Editing an antibody Fv against a Marinovum algicola nuclease

The target is a nuclease from Marinovum algicola, or possibly one domain of it: MNARKTILMTALTLCAGLPVAAAETLRGEIWAYVHPDDGYAEALDSVRVADQRVRLANIDNVQMSDRDARRALRAIDNSIGGKPAVCRITHIDGKGRLNGTCKIGQWDVGDILVKAGYAFHR

The starting binder is an antibody Fv: VH: QVQLVQSGAEVKKPGASVKVSCKASGYTFTDYYIHWVRQAPGQGLEWIGEFDPDESDTNYNEKFKSKATMTVDTSTNTAYMELSSLRSEDTAVYYCASQPQDSIFNPLDYWGQGTLVTVSS VL: DIQMTQSPSSLSASVGDRVTITCSASSSAGFLYWYQQKPGKAPKLLIYDTSSLESGVPSRFSGSGSGTDYTFTISSLQPEDIATYYCQQSRGFKFTFGQGTKVEIK

The two are predicted to dock like this:
Amino acid sequence: MNARKTILMTALTLCAGLPVAAAETLRGEIWAYVHPDDGYAEALDSVRVADQRVRLANIDNVQMSDRDARRALRAIDNSIGGKPAVCRITHIDGKGRLNGTCKIGQWDVGDILVKAGYAFHR
Amino acid sequence: QVQLVQSGAEVKKPGASVKVSCKASGYTFTDYYIHWVRQAPGQGLEWIGEFDPDESDTNYNEKFKSKATMTVDTSTNTAYMELSSLRSEDTAVYYCASQPQDSIFNPLDYWGQGTLVTVSS
Amino acid sequence: DIQMTQSPSSLSASVGDRVTITCSASSSAGFLYWYQQKPGKAPKLLIYDTSSLESGVPSRFSGSGSGTDYTFTISSLQPEDIATYYCQQSRGFKFTFGQGTKVEIK
Repeated sequence: MNARKTILMTALTLCAGLPVAAAETLRGEIWAYVHPDDGYAEALDSVRVADQRVRLANIDNVQMSDRDARRALRAIDNSIGGKPAVCRITHIDGKGRLNGTCKIGQWDVGDILVKAGYAFHR
Repeated sequence: QVQLVQSGAEVKKPGASVKVSCKASGYTFTDYYIHWVRQAPGQGLEWIGEFDPDESDTNYNEKFKSKATMTVDTSTNTAYMELSSLRSEDTAVYYCASQPQDSIFNPLDYWGQGTLVTVSS
Repeated sequence: DIQMTQSPSSLSASVGDRVTITCSASSSAGFLYWYQQKPGKAPKLLIYDTSSLESGVPSRFSGSGSGTDYTFTISSLQPEDIATYYCQQSRGFKFTFGQGTKVEIK
């Protein structure tokens, strides 16, 4: 049936990621990114694919309240959660995060978030 | 079969309050946002706000933040909107509408029949 | 908040005519919807996400646009299409309606 309405607060730190220098493409089920150490609004520039955070390089954060950010993360999970995605990793930023773009079929995930009002195009 | 059935028309004097009800059936009440929309006579539609019955949370249009109070009773699948300090410009038809929570593409799918609130001295 | 401006405010056309209504947003709109409202009735969804027809809606209704400019078209006006039409945007958890376009038959 449909995905849970409540955003999962799964710790990302428990997953061993691919060596960054070796990976250009990351494939797996996509989920909203949620981590105990990050605020909800901070999380909206990212998704989780193959148990790894991918910061979406084609978008920037929107200012929003904690409540609105939680609603947005839940909407992401409800709309696209569990679908197969392909992420093309372009670089690692100064915080060690994978940065790239992600697609579900032909749909760019960053474009979806911008259209929803959860992000701006970079 | 989805239905939103609203309470009947109200006539009020300025300064009074009114509470409009909206009973939902035919769907799981907590799977939908409940919205309130008003339409003054001969005018367009104006969004008042939404209630999330799953999180018990509200999101008001700033224009209505001090005018409207939205609540729900999940045991009866009924949404309520109370309008306070009524003025003649609050005369309008008030609609409830439901929006599924399962997609960012969702419109206001189902609408109640509307409740006319008339404010006159 | 994003303001939605519809044009025209009203129009009269003959049965069979092509009818076009526009919505302009004050800044880039998010998801865009079109509703039909007949006198004394609640609005009814016709089009969601700019151009997708709701189930049961006749194919003579269509929508297009992006960014700030959107168009709603009735390809061949029918008598039962007499109504007021509203655009509505949904971006950032705010809902804004256009002021409406009243469509009548000559």

The target site includes helical residues from Arg67 to Ile80 and from Ile112 to Ala116, with loop residues Met64, Trp107 and Gly117 to Phe120. Binder residues are labelled VH or VL and numbered sequentially along each chain, not by an antibody scheme. All structures and binding changes here are computed, and none has been checked by measurement. Each trial edits the running best, initially the starting design, which has no reliably modelled position on the target.

What happens to predicted affinity when VH Asp102 to Ser is introduced in CDR-H3, where the aspartate has no dependable contacts? It holds about steady, and the edit is set aside. Removing this negative charge leaves the binder's placement uncertain.

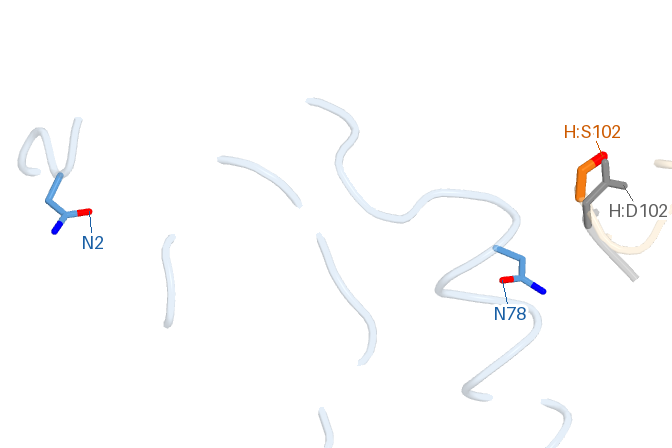
VH Asp102 to Ser with target Asn2 and Asn78; in close-ups the old side chain is gray, the new one orange and target residues blue. Dashes in these pictures mark polar contacts in a single prediction; the description keeps to bonds found in a majority of the models.

Does VH Asn59 to Asp, at a CDR-H2 residue with no known partner, make the binder less effective? Yes, it is predicted to be less effective, and Asn stays. The edit adds charge at nearly constant size, but without a settled complex the cause is unclear.

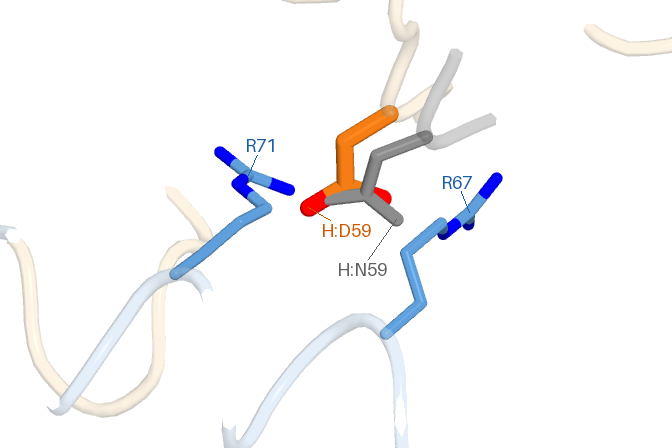
VH Asn59 to Asp with target Arg67 and Arg71.

Does VH Ile104 to Leu, in CDR-H3 and likewise without established contacts, compromise recognition? Yes, modelled recognition suffers, so Ile stays. Both side chains are hydrophobic and differ in branching, so shape may matter, although neither version docks convincingly.

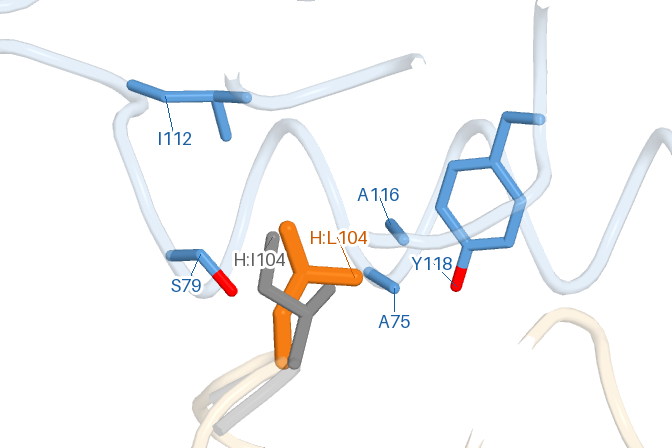
VH Ile104 to Leu with target Ala75, Ser79, Ile112, Ala116 and Tyr118.

Does VH Asp31 to Tyr, at a CDR-H1 position whose contacts are unknown, leave the target more firmly bound? No, it is predicted to be held about as firmly, and the edit is dropped. An aromatic ring in place of the acid does not settle the complex.

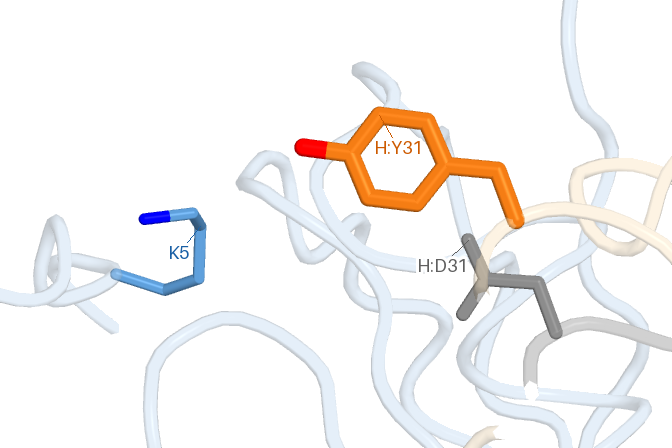
VH Asp31 to Tyr with target Lys5.

After VL Asp49 to Glu, at a CDR-L2 residue with no reliable partner, does binding go down? Yes, predicted binding goes down, and Asp stays. Glutamate keeps the charge and extends its reach, which hints that charge alone is insufficient, but the placement remains uncertain.

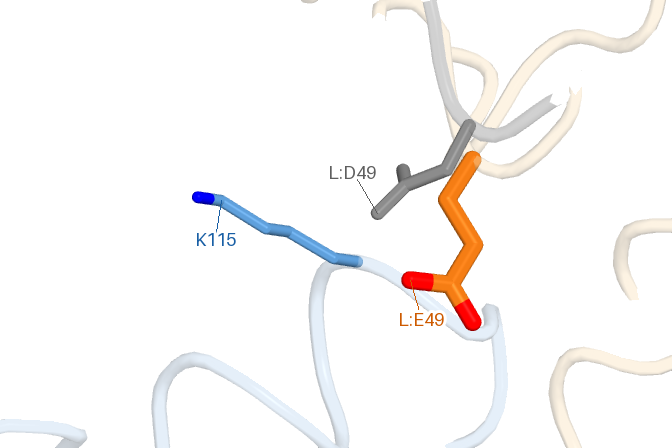
VL Asp49 to Glu with target Lys115.

Would the VL Phe31 to Tyr variant, altering a CDR-L1 ring with no established contacts, outcompete the running best? No, it is expected to lose, and Phe stays. Tyrosine adds a hydroxyl, which can be costly to bury, though no trustworthy structure supports that explanation.

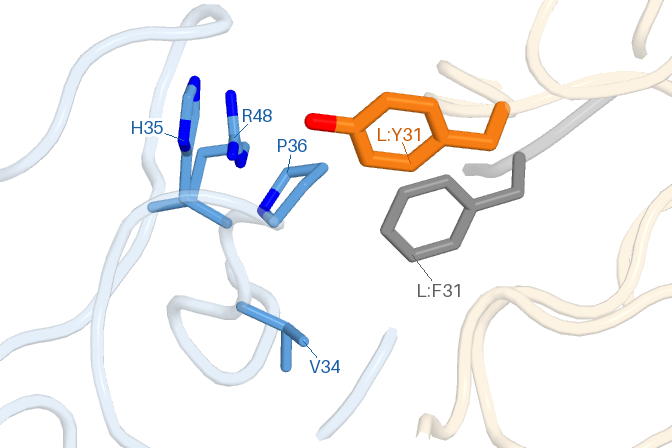
VL Phe31 to Tyr, with the old binder laid onto the new pose, and target Val34, His35, Pro36 and Arg48.

What happens to affinity with VL Gly30 to Phe, next door in CDR-L1 and also without defined contacts? Predicted affinity falls, so Gly stays. The ring adds bulk and restricts the backbone, but the binder's position is too uncertain to blame either.

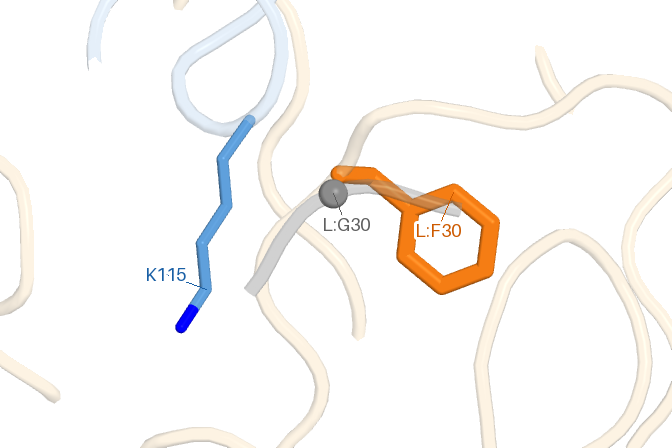
VL Gly30 to Phe with target Lys115.

Does VL Asp49 to Gly, removing the acid whose partners are still undefined, make the binder less effective? Yes, it is computed to be less effective, and Asp stays again. No reliable complex emerges. Since Glu also loses, the position may need both aspartate's charge and its short length.

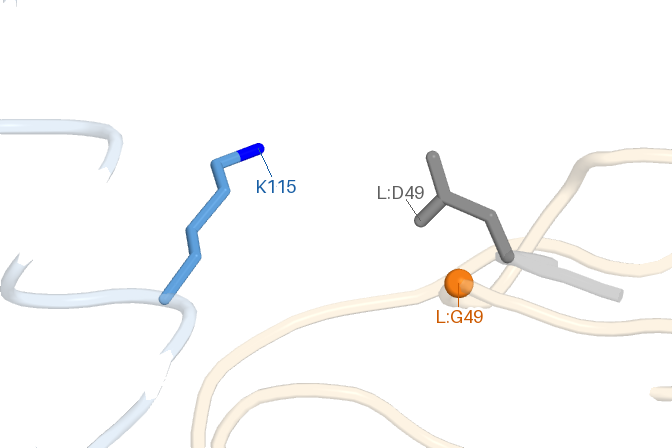
VL Asp49 to Gly with target Lys115.

Does VL Gly92 to Asp, at a CDR-L3 residue with no dependable contacts, compromise recognition? Yes, predicted recognition worsens, and the edit is discarded. Charge may be unwelcome here, but the docking stays too uncertain to tell.

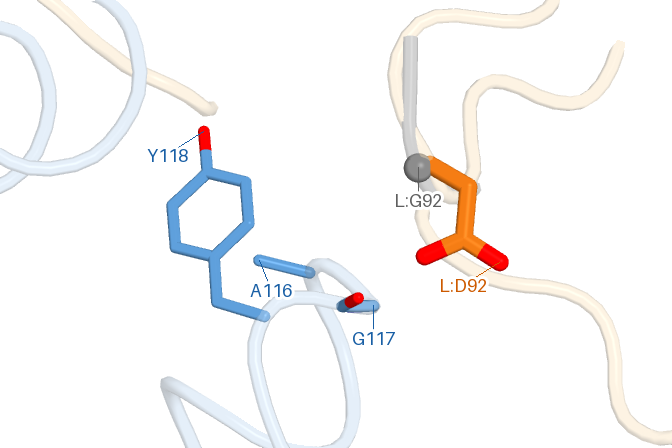
VL Gly92 to Asp with target Ala116, Gly117 and Tyr118.

Does VL Ser52 to Asn, at a CDR-L2 position with no known contacts, leave the target more firmly bound? Yes, it is predicted to be held more firmly, and this becomes the running best. The binder now takes a definable position, yet VL Asn52 has no consistent contact with the target. The contacts do not explain the gain, which may be indirect.

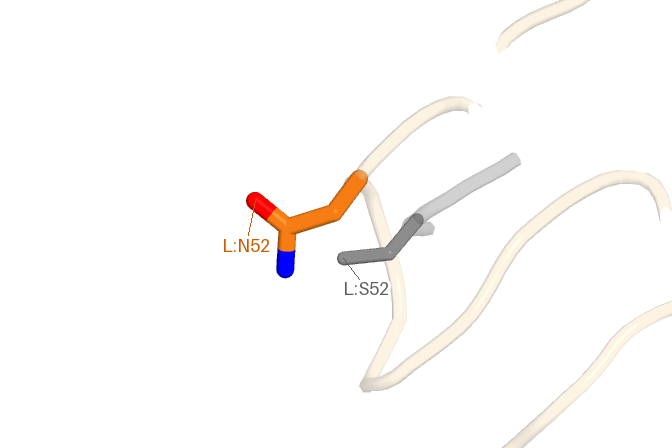
VL Ser52 to Asn, with no target residue close enough to draw.

In this new running best, VL Gly92 forms a backbone-to-backbone hydrogen bond with target Ala116. After VL Gly92 to Leu, does binding go down? No, predicted binding goes up, and Leu92 is carried forward alongside VL Asn52. The hydrogen bond survives, and the leucine rests against target Gly117 and Tyr118. VH Phe105 also gains contact with target Ile112. Leucine probably covers surface that glycine leaves bare, without the charge that Asp brings.

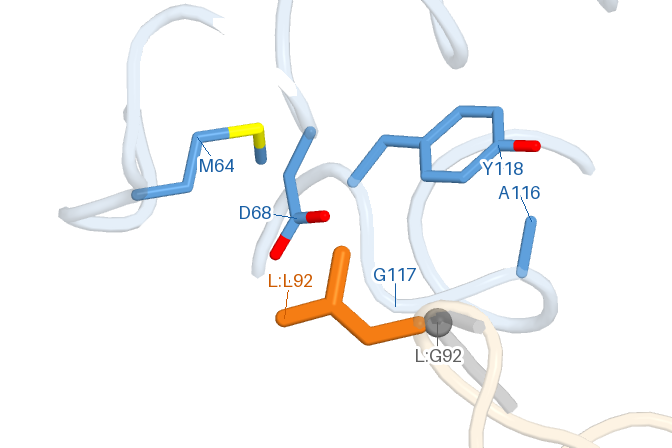
VL Gly92 to Leu with target Met64, Asp68, Ala116, Gly117 and Tyr118.

VH Asn59 only grazes target Arg67 and Arg71. Would the VH Asn59 to Val variant outcompete the running best? Probably not; they are predicted to be evenly matched, and Asn stays. Valine brushes the same arginines just as lightly, suggesting that the amide contributes little here. The position is not wholly indifferent, since Asp fared worse in the starting design.

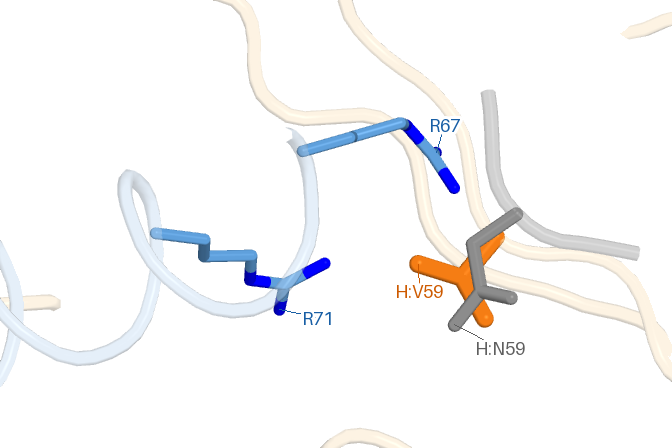
VH Asn59 to Val with target Arg67 and Arg71.

VL Phe93, in CDR-L3, lies against target Asp68, Arg71, Ala72 and Tyr118. What happens to affinity with VL Phe93 to Trp? Predicted affinity falls, and Phe stays. Tryptophan touches the same residues, but VH Gln101 loses its backbone hydrogen bond to target Asn78. The larger ring may shift the binder enough to disturb the other chain's fit.

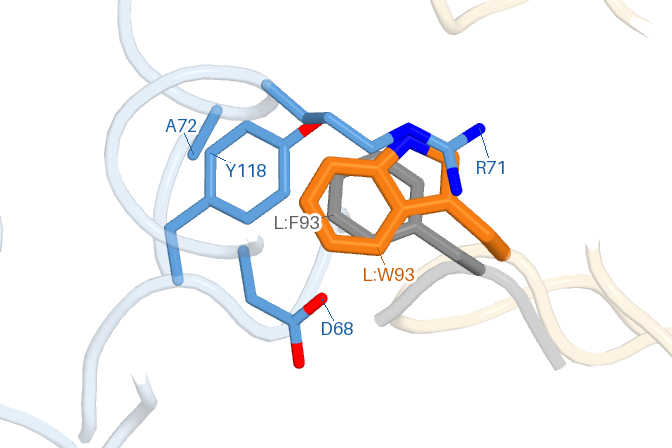
VL Phe93 to Trp with target Asp68, Arg71, Ala72 and Tyr118.

VL Leu92 bonds through its backbone to target Ala116 and covers target Gly117 and Tyr118. Does VL Leu92 to His make the binder less effective? Yes, it is predicted to be far less effective, so Leu stays. The binder no longer has a reliable placement. Taken with the Gly and Asp results, this suggests that the spot favors a nonpolar side chain over a polar one or none.

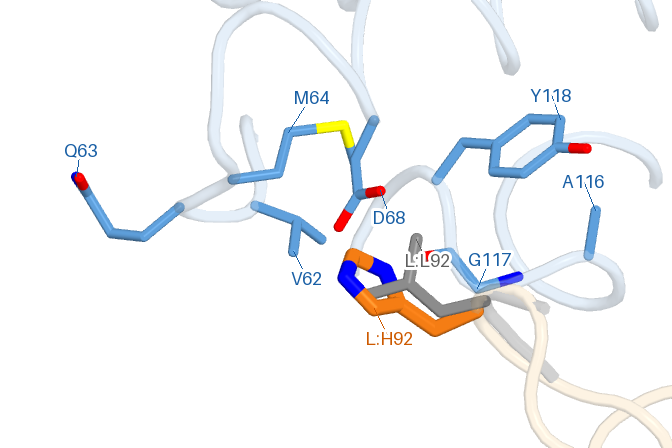
VL Leu92 to His with target Met64, Asp68, Ala116, Gly117 and Tyr118 among the residues drawn.

VH Thr58, in CDR-H2, hydrogen bonds through its backbone to target Arg67. Does VH Thr58 to Ala compromise recognition? No, modelled recognition is about the same, and Thr stays. Alanine keeps the bond, which probably explains the tolerance, since a backbone interaction needs no threonine hydroxyl.

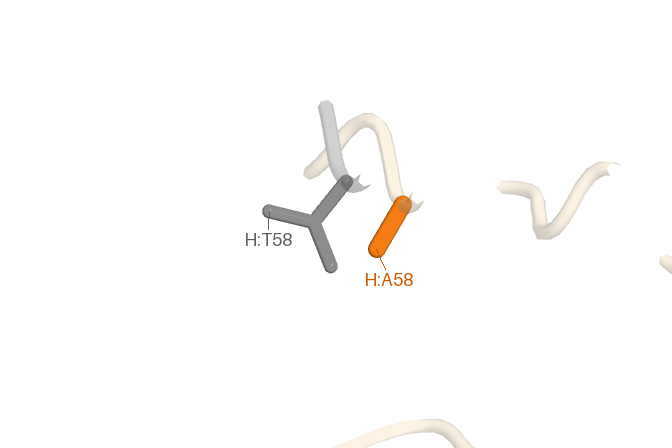
VH Thr58 to Ala, with no target residue close enough to draw.

Does VL Phe93 to Asp, replacing the ring that meets target Asp68, Arg71, Ala72 and Tyr118, leave the target more firmly bound? No, it is predicted to be held far less firmly, and Phe stays. The complex loses its defined arrangement. Aspartate might have paired with target Arg71, but it gives up the ring's surface and could be repelled by target Asp68. With Trp also losing, a nonpolar ring of moderate size seems to fit best.

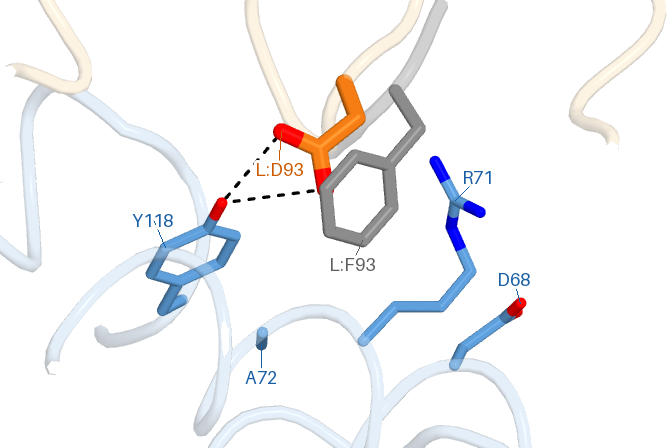
VL Phe93 to Asp with target Asp68, Arg71, Ala72 and Tyr118.

VH Gln101, in CDR-H3, makes a backbone hydrogen bond to target Asn78. After VH Gln101 to Lys, does binding go down? No, predicted binding goes up, and the edit joins the running best. Lysine lies against target Asn78 and forms a backbone-to-backbone hydrogen bond with target Ser79.

Contacts also shift elsewhere. Target Arg71 gains a salt bridge with VH Asp57, a hydrogen bond with the VH Thr58 backbone and closer contact with VH Asn59, while losing its salt bridge with VH Glu50. VH Asp52 loses its salt bridge with target Arg74, and VH Ile104 leaves target Ala75. The lysine forms no salt bridge to the target, so the gain may come from this reseating of the heavy chain.

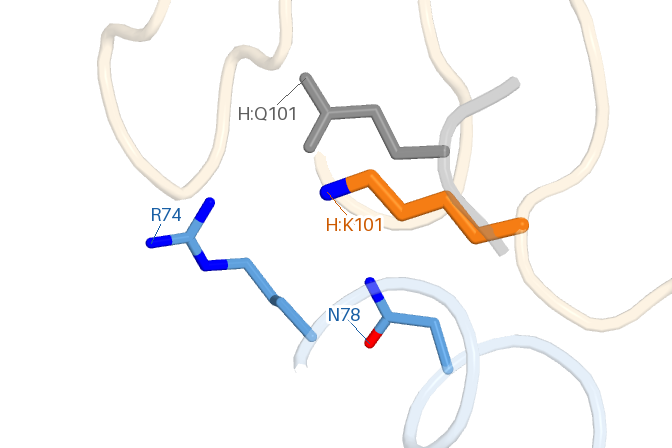
VH Gln101 to Lys with target Arg74 and Asn78.

The overall best design carries VL Ser52 to Asn, VL Gly92 to Leu and VH Gln101 to Lys. It is predicted to bind far better than the start, with moderate confidence in its interface.

Its sequence is: VH: QVQLVQSGAEVKKPGASVKVSCKASGYTFTDYYIHWVRQAPGQGLEWIGEFDPDESDTNYNEKFKSKATMTVDTSTNTAYMELSSLRSEDTAVYYCASQPKDSIFNPLDYWGQGTLVTVSS VL: DIQMTQSPSSLSASVGDRVTITCSASSSAGFLYWYQQKPGKAPKLLIYDTSNLESGVPSRFSGSGSGTDYTFTISSLQPEDIATYYCQQSRLFKFTFGQGTKVEIK

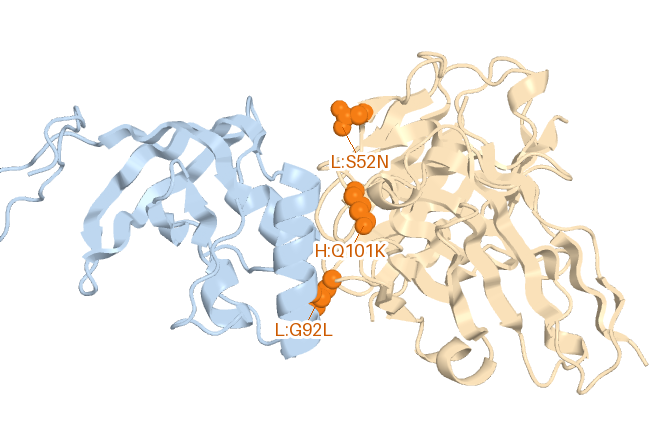
The whole final complex, with the target pale blue, the binder pale orange and side chains that differ from the start as orange spheres.

The predictions favor a binder that meets this target's exposed nonpolar surface with well-sized hydrophobic side chains. In CDR-L3, that means leucine at VL 92 against target Gly117 and Tyr118, and phenylalanine at VL 93 against target Asp68, Arg71, Ala72 and Tyr118. VH Ile104 meets target Ile80, Trp107 and Ile112, VH Phe105 also meets target Trp107, and VL Phe31 covers target Lys115 and Ala116.

In the model, acids answer the target's basic residues: VH Glu55 pairs with target Arg74, VH Asp57 with target Arg67 and Arg71, and VL Asp49 with target Lys115. Hydrogen bonds involving backbone link VH Thr58 to target Arg67 and Arg71, VH Lys101 to target Ser79, VL Arg91 to target Val114 and VL Leu92 to target Ala116. Lysine is favored at VH 101, as is asparagine at VL 52 for reasons that remain unexplained.

The predictions most strongly disfavor His at VL 92 and Asp at VL 93, and they also disfavor Trp at VL 93. With less structural support, they argue against Asp at VL 92 or VH 59, Glu or Gly at VL 49, Phe at VL 30, Tyr at VL 31 and Leu at VH 104.